The target is a DUF3343 domain-containing protein from a Nitrospinota bacterium.

Target sequence: MSLCIAVFETTHETLRAEDFFRARDVKFRPVLKPRKIGSACRMALQFDCGEMEKALAAVGDGALSLMAFYRKDEDEWVKTYAR

The binder is a 94-residue minibinder with this starting sequence: QAMKYYSKAFTERHDALKRAIELEFLLPVLEEGLPLPPGHTVSAAEARRLIAEYGRRMAELEAELSPEELAFLREMRRIIREAYREDLEARRAQ

Modelled complex:
């Protein structure tokens, strides 16, 4: 199981994303965004990277302002998708 | 922090917190006649009722949370409330 996070432009978009992730049955957790990932929003959504296709579909459903997905690779966060 | 365990009670309380804060933001929007976010049909009376209901549910769930989970939810509340405060002030300036 690999850990991914979805980072959005704003807190409002992150909260909206929770609803769309849930509607697509993406298992997720709200988390504080890792400090190494720069952005104004301090929230992110953690999910299993195996659910990436569903997460992308959820982003599309809501026309969400996704900044990027990151995958945890050992002690690093590696960008795996960006708008 | 991304490696922390969060309980089922944490998830339910976070959801209740999120809904309550959104409704608390909508009350002044409705009562002051400010531009409404799209898709909202809640009356001020219903919003007040739901805020109280979510408040009771949050109180029930709080006893099931660890001190770490409580601290995390306090930070989430602060972040979310700040975002809605900024939104409300922007709408009032329009």
């Amino acid at each position: 199981m690999s850990l991914c996070i979805a980072v959005f432009e704003t807190t409002h978009e992150t909260l909206r994303a929770e609803d769309f992730f849930r509607a697509r049955d993406v298992k997720f957790r709200p988390v504080l965004k890792p400090r190494k990932i720069g952005s104004a929003c301090r929230m992110a959504l953690q999910f299993d990277c195996g659910e990436m296709e569903k997460a992308l579909a959820a982003v599309g459903d809501g026309a969400l302002s996704l900044m990027a997905f990151y995958r945890k690779d050992e002690d690093e966060w590696v960008k795996t998708y960006a708008r | 922090q991304a490696m922390k365990y969060y309980s089922k009670a944490f998830t339910e309380r976070h959801d209740a917190l999120k809904r309550a804060i959104e409704l608390e933001f909508l009350l002044p929007v409705l009562e002051e006649g400010l531009p409404l976010p799209p898709g909202h049909t809640v009356s001020a009376a219903e919003a007040r009722r739901l805020i109280a209901e979510y408040g009771r549910r949050m109180a029930e769930l709080e006893a099931e949370l660890s001190p770490e989970e409580l601290a995390f939810l306090r930070e989430m509340r602060r972040i979310i409330r700040e975002a809605y405060r900024e939104d409300l002030e922007a709408r009032r300036a329009q």

The site on the target combines a helical face, from Thr11 to Arg22, with strand residues including Arg29, Pro30, Val31, Leu32 and Met43. Structures and outcomes alike come from computation, and none has been measured in an experiment. Mutations are always in the binder, and each variant is built on and compared with the running best, initially the starting design.

## Variant 1

Phe10Tyr + Lys18Gln changes helix 1. Phe10 rests on target Pro30, while Lys18 forms salt bridges with target Glu18 and Asp19 and both packs against target Leu15 and hydrogen-bonds to its backbone. The calculation strongly disfavors the pair. Tyr10 hydrogen-bonds to the target Pro30 backbone, but Gln18 keeps only the packing, so lost charge pairing may outweigh the new bond.

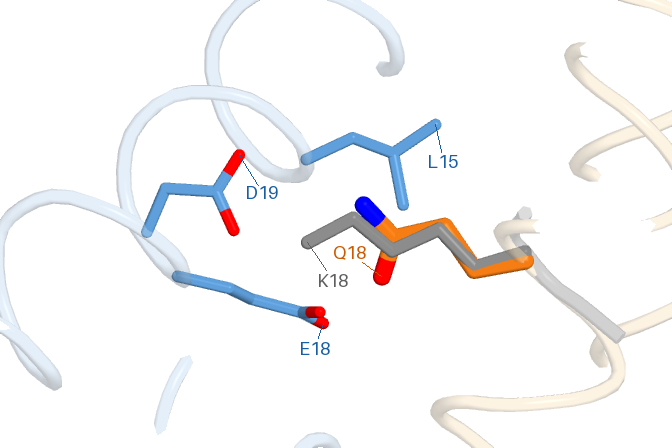
Lys18Gln beside target Leu15, Glu18 and Asp19, with the old side chain gray, the new one orange and target residues blue. Dashes in these pictures mark polar contacts in a single prediction; the discussion ignores those that don't recur across predictions.

## Variant 2

In Arg19Leu + Phe72Trp, the helix 1 arginine pairs with target Asp19, and the helix 3 phenylalanine covers target Val31 and Leu32. This variant is disfavored. Leu19 finds no lasting partner, and Trp72 trades target Leu32 for Arg29, perhaps because the larger ring fits the hydrophobic patch poorly.

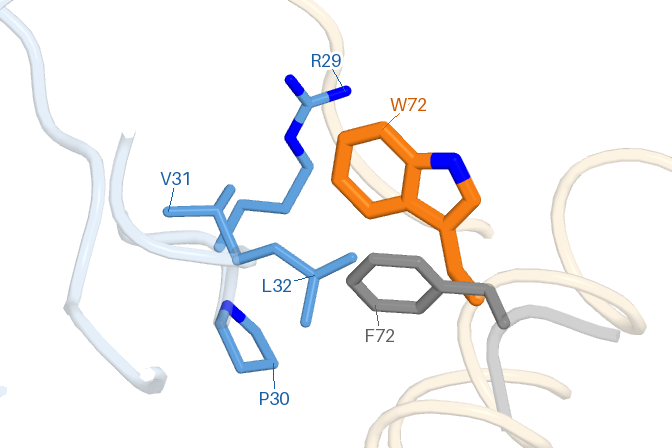
Phe72Trp with target Arg29, Pro30, Val31 and Leu32.

## Variant 3

Ala2Ser + Lys18Tyr + Phe72Asn + Ile79Met replaces an alanine grazing target Gln46, the salt-bridging lysine, and helix 3 residues lying against target Val31, Leu32, Arg42 and Met43. The set is heavily disfavored, and no reliable binding arrangement emerges. Removing a charge and a hydrophobic ring together is a plausible cause.

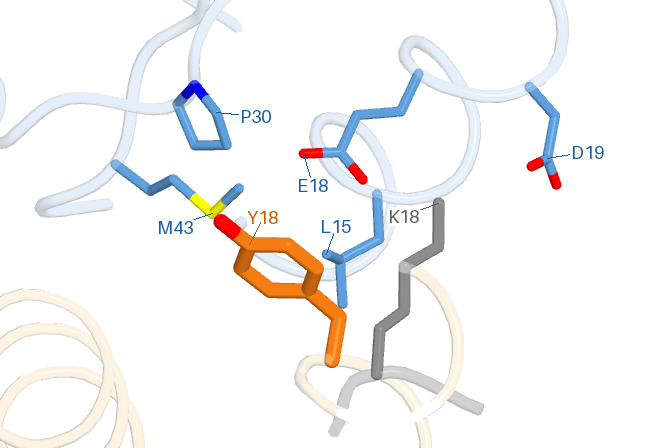
Lys18Tyr near target Leu15, Glu18 and Asp19.

## Variant 4

Tyr6Phe + His14Gln alters a loop tyrosine lying on target Arg29 and a helix 1 histidine that hydrogen-bonds to target Glu18 and touches Pro30. The calculation disfavors it. Phe6 retains its packing, but Gln14 only brushes the target, which suggests that the loss lies at position 14.

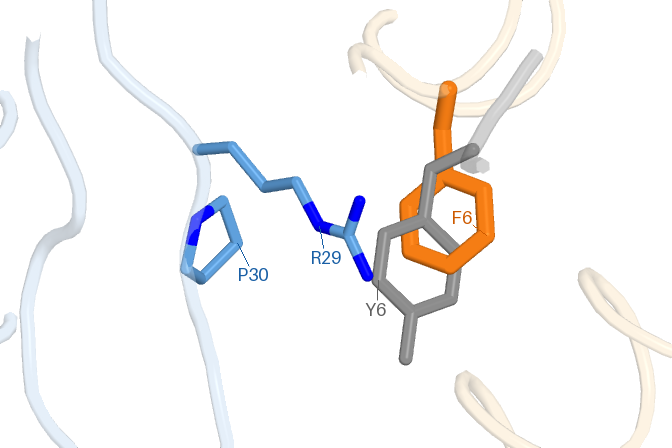
Tyr6Phe beside target Arg29 and Pro30.

## Variant 5

Lys4Glu + Glu75Pro replaces a loop lysine skimming target Arg29 and a glutamate that touches target Leu32 and pairs with Arg42. The result is disfavored. Glu4 has no stable contact, Pro75 keeps only the packing, and binder Arg19 loses its salt bridge. Proline, lacking a backbone NH, may also unsettle helix 3.

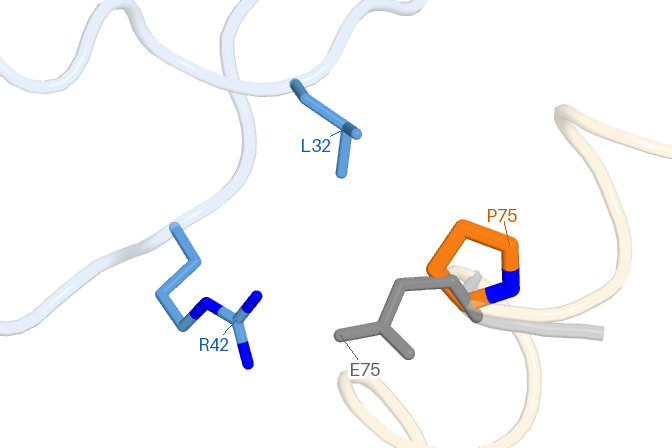
Glu75Pro with target Leu32 and Arg42.

## Variant 6

Next comes Tyr6Ile + Arg78Tyr + Tyr84Thr + Asp87His. Tyr6 lies on target Arg29; in helix 3, Tyr84 and Asp87 meet target His12, while Arg78 has no regular partner. The combination is strongly disfavored and cannot be placed with confidence, possibly because it strips aromatic packing from two parts of the site.

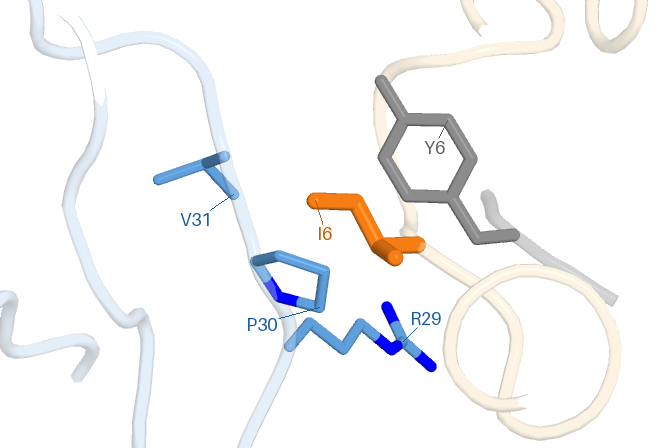
Tyr6Ile, overlaid on the earlier pose, with target Arg29, Pro30 and Val31.

## Variant 7

Thr11Trp + Ala63Arg changes residues in helices 1 and 2, neither in sustained contact with the target. The calculation favors this variant, and it becomes the running best. Trp11 lies against target Arg22, Phe28 and Pro30, and binder Met3 gains contact with target Phe28, although some helix 1 contacts go, including the Arg19 salt bridge. Arg63 stays unengaged, so the broad indole ring, spanning the target's helix and strand, is the likelier contributor.

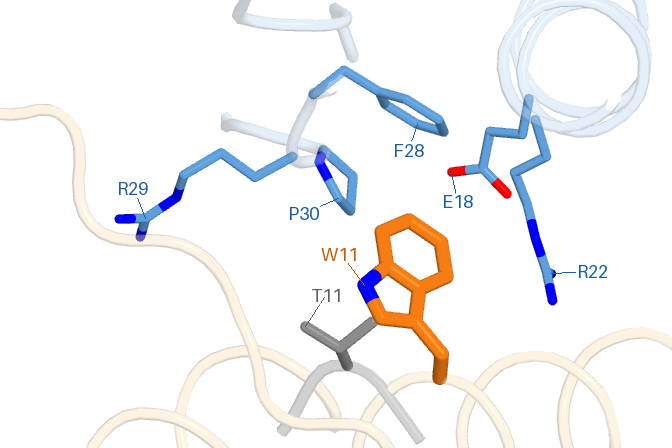
Thr11Trp among target Arg22, Phe28 and Pro30.

## Variant 8

Tyr84Arg alone replaces the ring resting on target His12. It is disfavored by the calculation. Arg84 hardly reaches the histidine, suggesting that a flat ring suits this spot better than a flexible, charged chain.

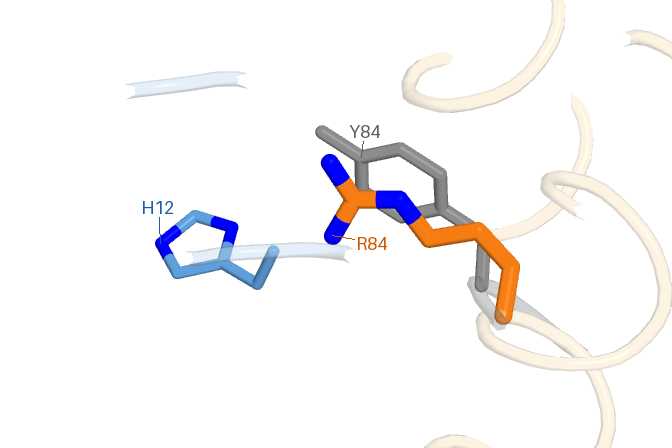
Tyr84Arg beside target His12.

## Variant 9

Ala2Ser + Met3His + Tyr6Asp + Ala83Glu mostly alters the N-terminal loop. Ala2 grazes target Met1; Met3 nestles among target Leu3, Phe28, Arg29, Gln46 and Phe47; Tyr6 hydrogen-bonds to target Arg29 and covers Pro30; and Ala83 touches target Thr11. The variant is disfavored by a wide margin. His3, Asp6 and Glu83 make polar links to target Gln46, Arg29 and Thr11 respectively, but these apparently cannot replace the loop's lost packing and its backbone hydrogen bond.

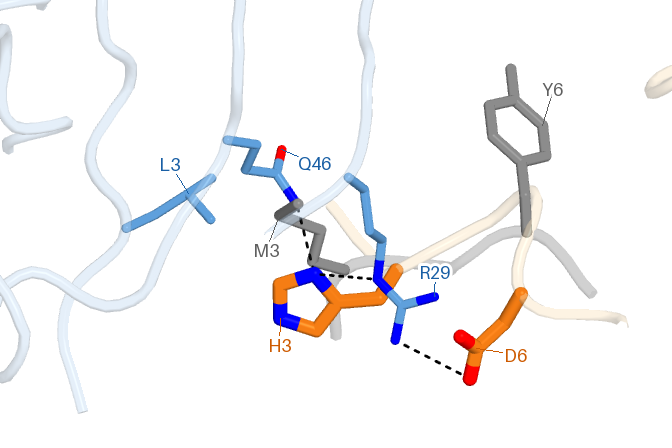
Met3His + Tyr6Asp with target Leu3, Arg29 and Gln46, the old binder overlaid on the new pose.

## Variant 10

In Lys4Tyr + Lys18Ile + Ile80Tyr + Tyr84Ser, Lys4 starts with a backbone hydrogen bond to target Arg29, Ile80 and the salt-bridging Lys18 touch target Leu15, and Tyr84 meets target His12. The calculation strongly disfavors the set and yields no trustworthy pose. Lost charge pairing or crowding at position 80 could contribute.

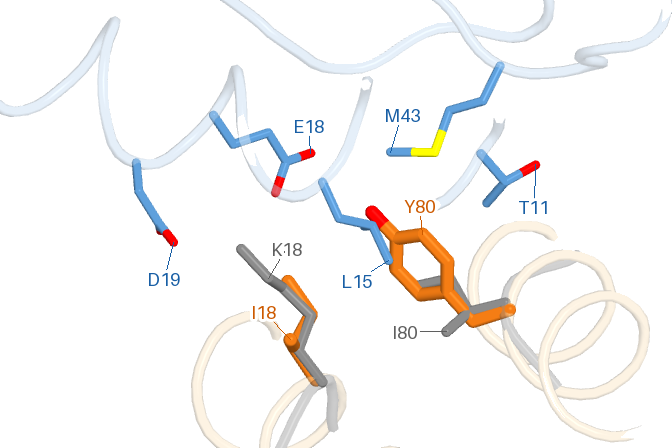
Lys18Ile + Ile80Tyr, overlaid on the earlier pose, near target Leu15, Glu18 and Asp19.

## Variant 11

Met3Leu + Lys4His + Tyr5Trp + Phe72Tyr changes the loop running along target Lys27 to Arg29, plus the ring on target Pro30 and Val31. It is markedly disfavored. Leu3 and His4 disengage, Trp5 keeps only target Lys27, and Tyr72 only target Pro30. Even chemically similar replacements seem able to spoil a close fit.

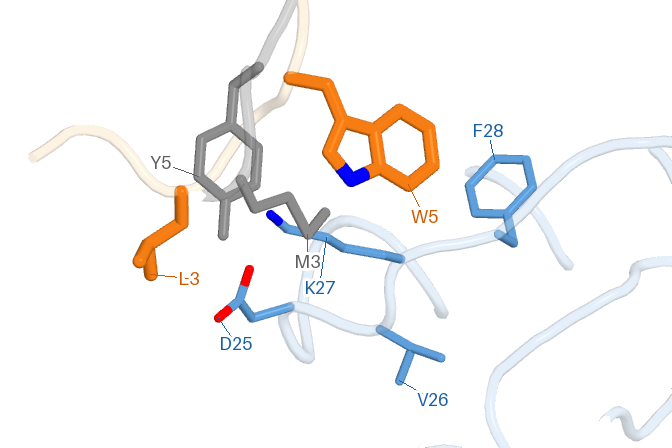
Met3Leu + Tyr5Trp near target Lys27 and Phe28, the old binder overlaid on the new pose.

## Variant 12

Met3Asn + Lys18Ala shortens the methionine lodged by target Phe28 and Phe47 and the lysine paired with target Glu18 and Asp19. The pair is strongly disfavored, leaving the binding geometry uncertain. Probably the shorter side chains cannot supply the same nonpolar surface and charge.

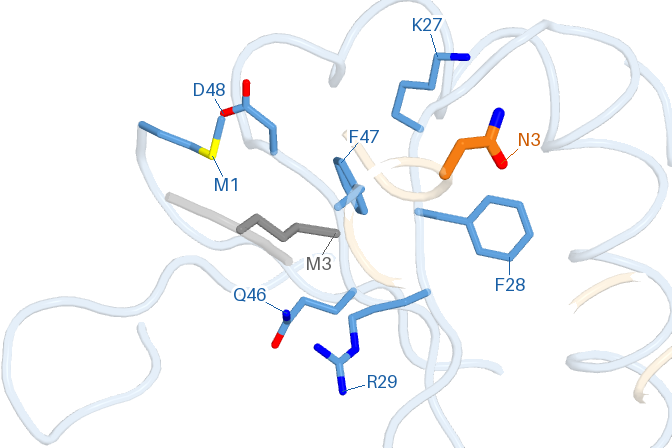
Met3Asn, overlaid on the earlier pose, among target Phe28, Arg29, Gln46 and Phe47.

## Variant 13

His14Arg replaces the histidine hydrogen-bonded to target Glu18. This single mutation is favored and is carried forward. Arg14 forms salt bridges with target Glu18 and Asp19 and hydrogen-bonds to the target Leu15 backbone. Its reach and positive charge appear to suit this acidic patch, even though target Arg22 is close and binder Lys18 gives up its bridge to target Glu18.

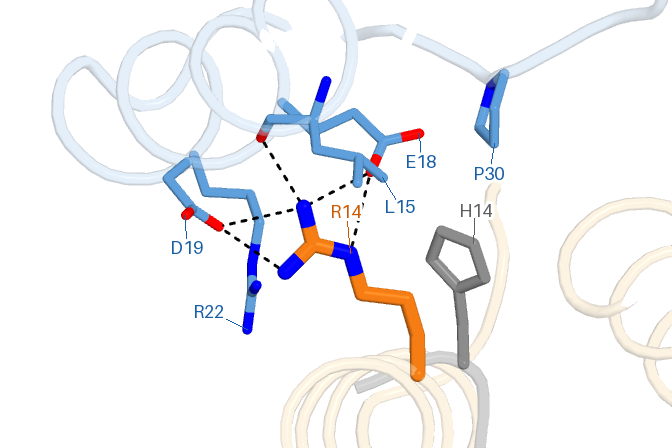
His14Arg with target Leu15, Glu18, Asp19 and Arg22.

## Variant 14

Arg13Tyr + Thr41Asn + Tyr54His + Glu86Arg is spread over all three helices and a loop, at positions without persistent target contacts. The calculation favors it, making it the running best. The new residues also lack such contacts, so the interface does not explain the gain.

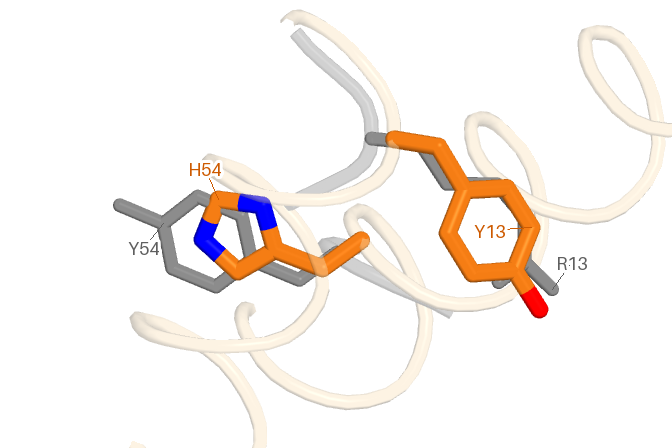
Arg13Tyr + Tyr54His, with no target residue near enough to draw.

## Variant 15

Trp11Phe + Lys18Tyr + Glu75Val + Ala83Arg alters the indole on target Glu18, Arg22, Phe28 and Pro30, along with the partners of target Leu15, Arg42 and Thr11. It is heavily disfavored, with no dependable pose. A smaller ring, a missing salt bridge and added bulk are all possible causes.

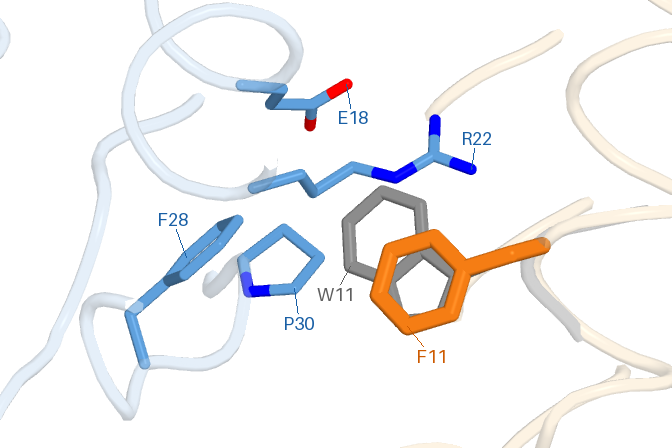
Trp11Phe, overlaid on the earlier pose, with target Glu18, Arg22, Phe28 and Pro30.

## Variant 16

Asp15Glu + Ile80Val lengthens the acid paired with target Arg22 and trims the side chain on target Leu15. The calculation disfavors this strongly. Val80 keeps its contact, but Glu15 loses the salt bridge while remaining near the like-charged target Asp19. Binder Arg14 also loses its links to target Leu15 and Asp19, suggesting a charge network sensitive to side-chain length.

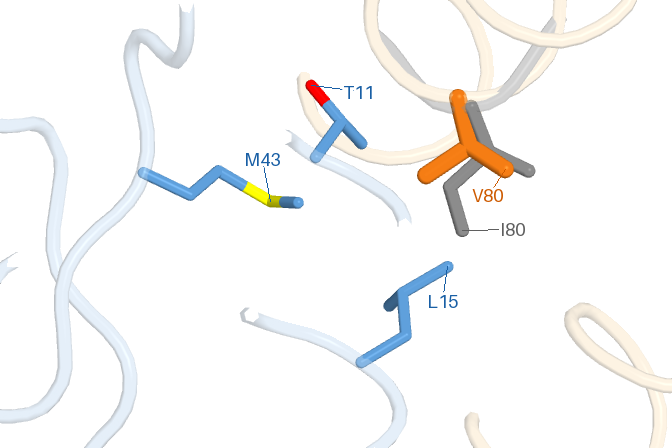
Ile80Val near target Thr11, Leu15 and Met43.

## Variant 17

Tyr6Val + Phe72Lys replaces rings that together cover target Arg29 through Leu32. The variant is strongly disfavored. The binder shifts and neither new residue holds a contact, so the rings may help to seat it along this strand.

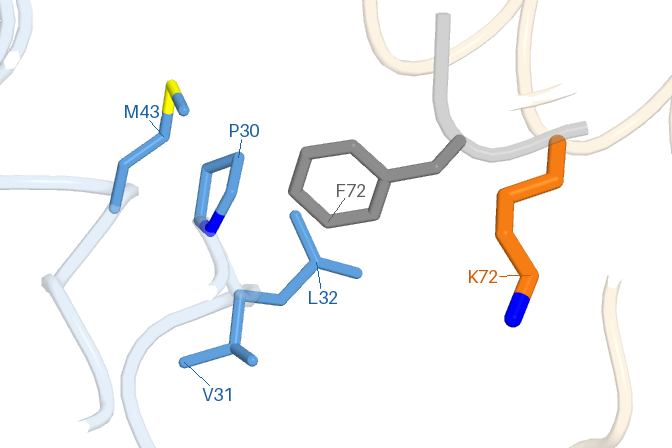
Phe72Lys with target Pro30, Val31, Leu32 and Met43.

## Variant 18

Lys4Asp + Trp11Lys changes the residue with a backbone hydrogen bond to target Arg29 and the indole lying by target Arg22 and Phe28. It is disfavored by a large margin, and no convincing complex is predicted. Lysine lacks the indole's flat surface and might be repelled by target Arg22, though Asp4 could also contribute.

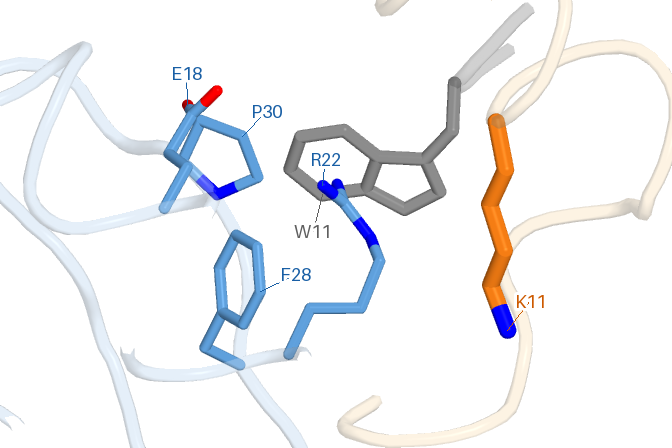
Trp11Lys among target Glu18, Arg22, Phe28 and Pro30.

## What the target wants

The overall best is variant 14, which the calculation strongly favors over the start. It carries Thr11Trp + Arg13Tyr + His14Arg + Thr41Asn + Tyr54His + Ala63Arg + Glu86Arg, and its interface is predicted with confidence.

Final sequence: QAMKYYSKAFWEYRDALKRAIELEFLLPVLEEGLPLPPGHNVSAAEARRLIAEHGRRMAELERELSPEELAFLREMRRIIREAYRRDLEARRAQ

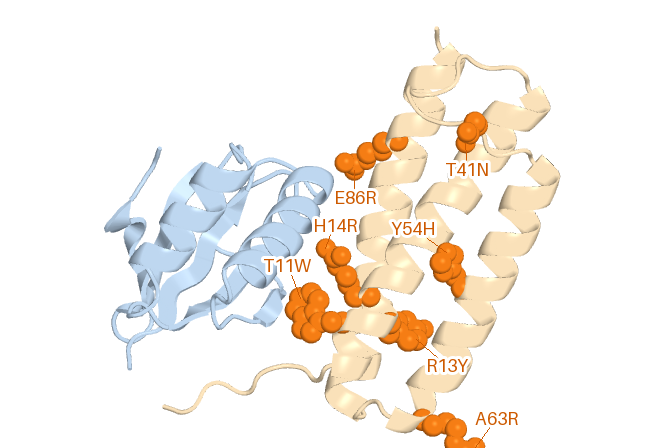
The final complex, target pale blue and binder pale orange, with side chains that differ from the start as orange spheres.

The predictions favor broad packing over the target's strands and adjoining loop, supplied by binder Met3 and the aromatic Tyr5, Tyr6, Phe10, Trp11 and Phe72. In helix 3, nonpolar Met76, Ile79, Ile80 and Ala83 cover target Met43, Leu15 and Thr11, and tyrosine is preferred to arginine at position 84, beside target His12.

They also favor well-placed opposite charges: binder Arg14 against target Glu18 and Asp19, binder Asp15 against target Arg22, and binder Glu75 against target Arg42. Because most mutations came in groups, individual preferences remain tentative outside positions 14 and 84. With that caution, the predictions argue against replacing binder Lys18, lengthening Asp15, putting proline in helix 3, or trading the interface rings and Met3 for small or charged side chains.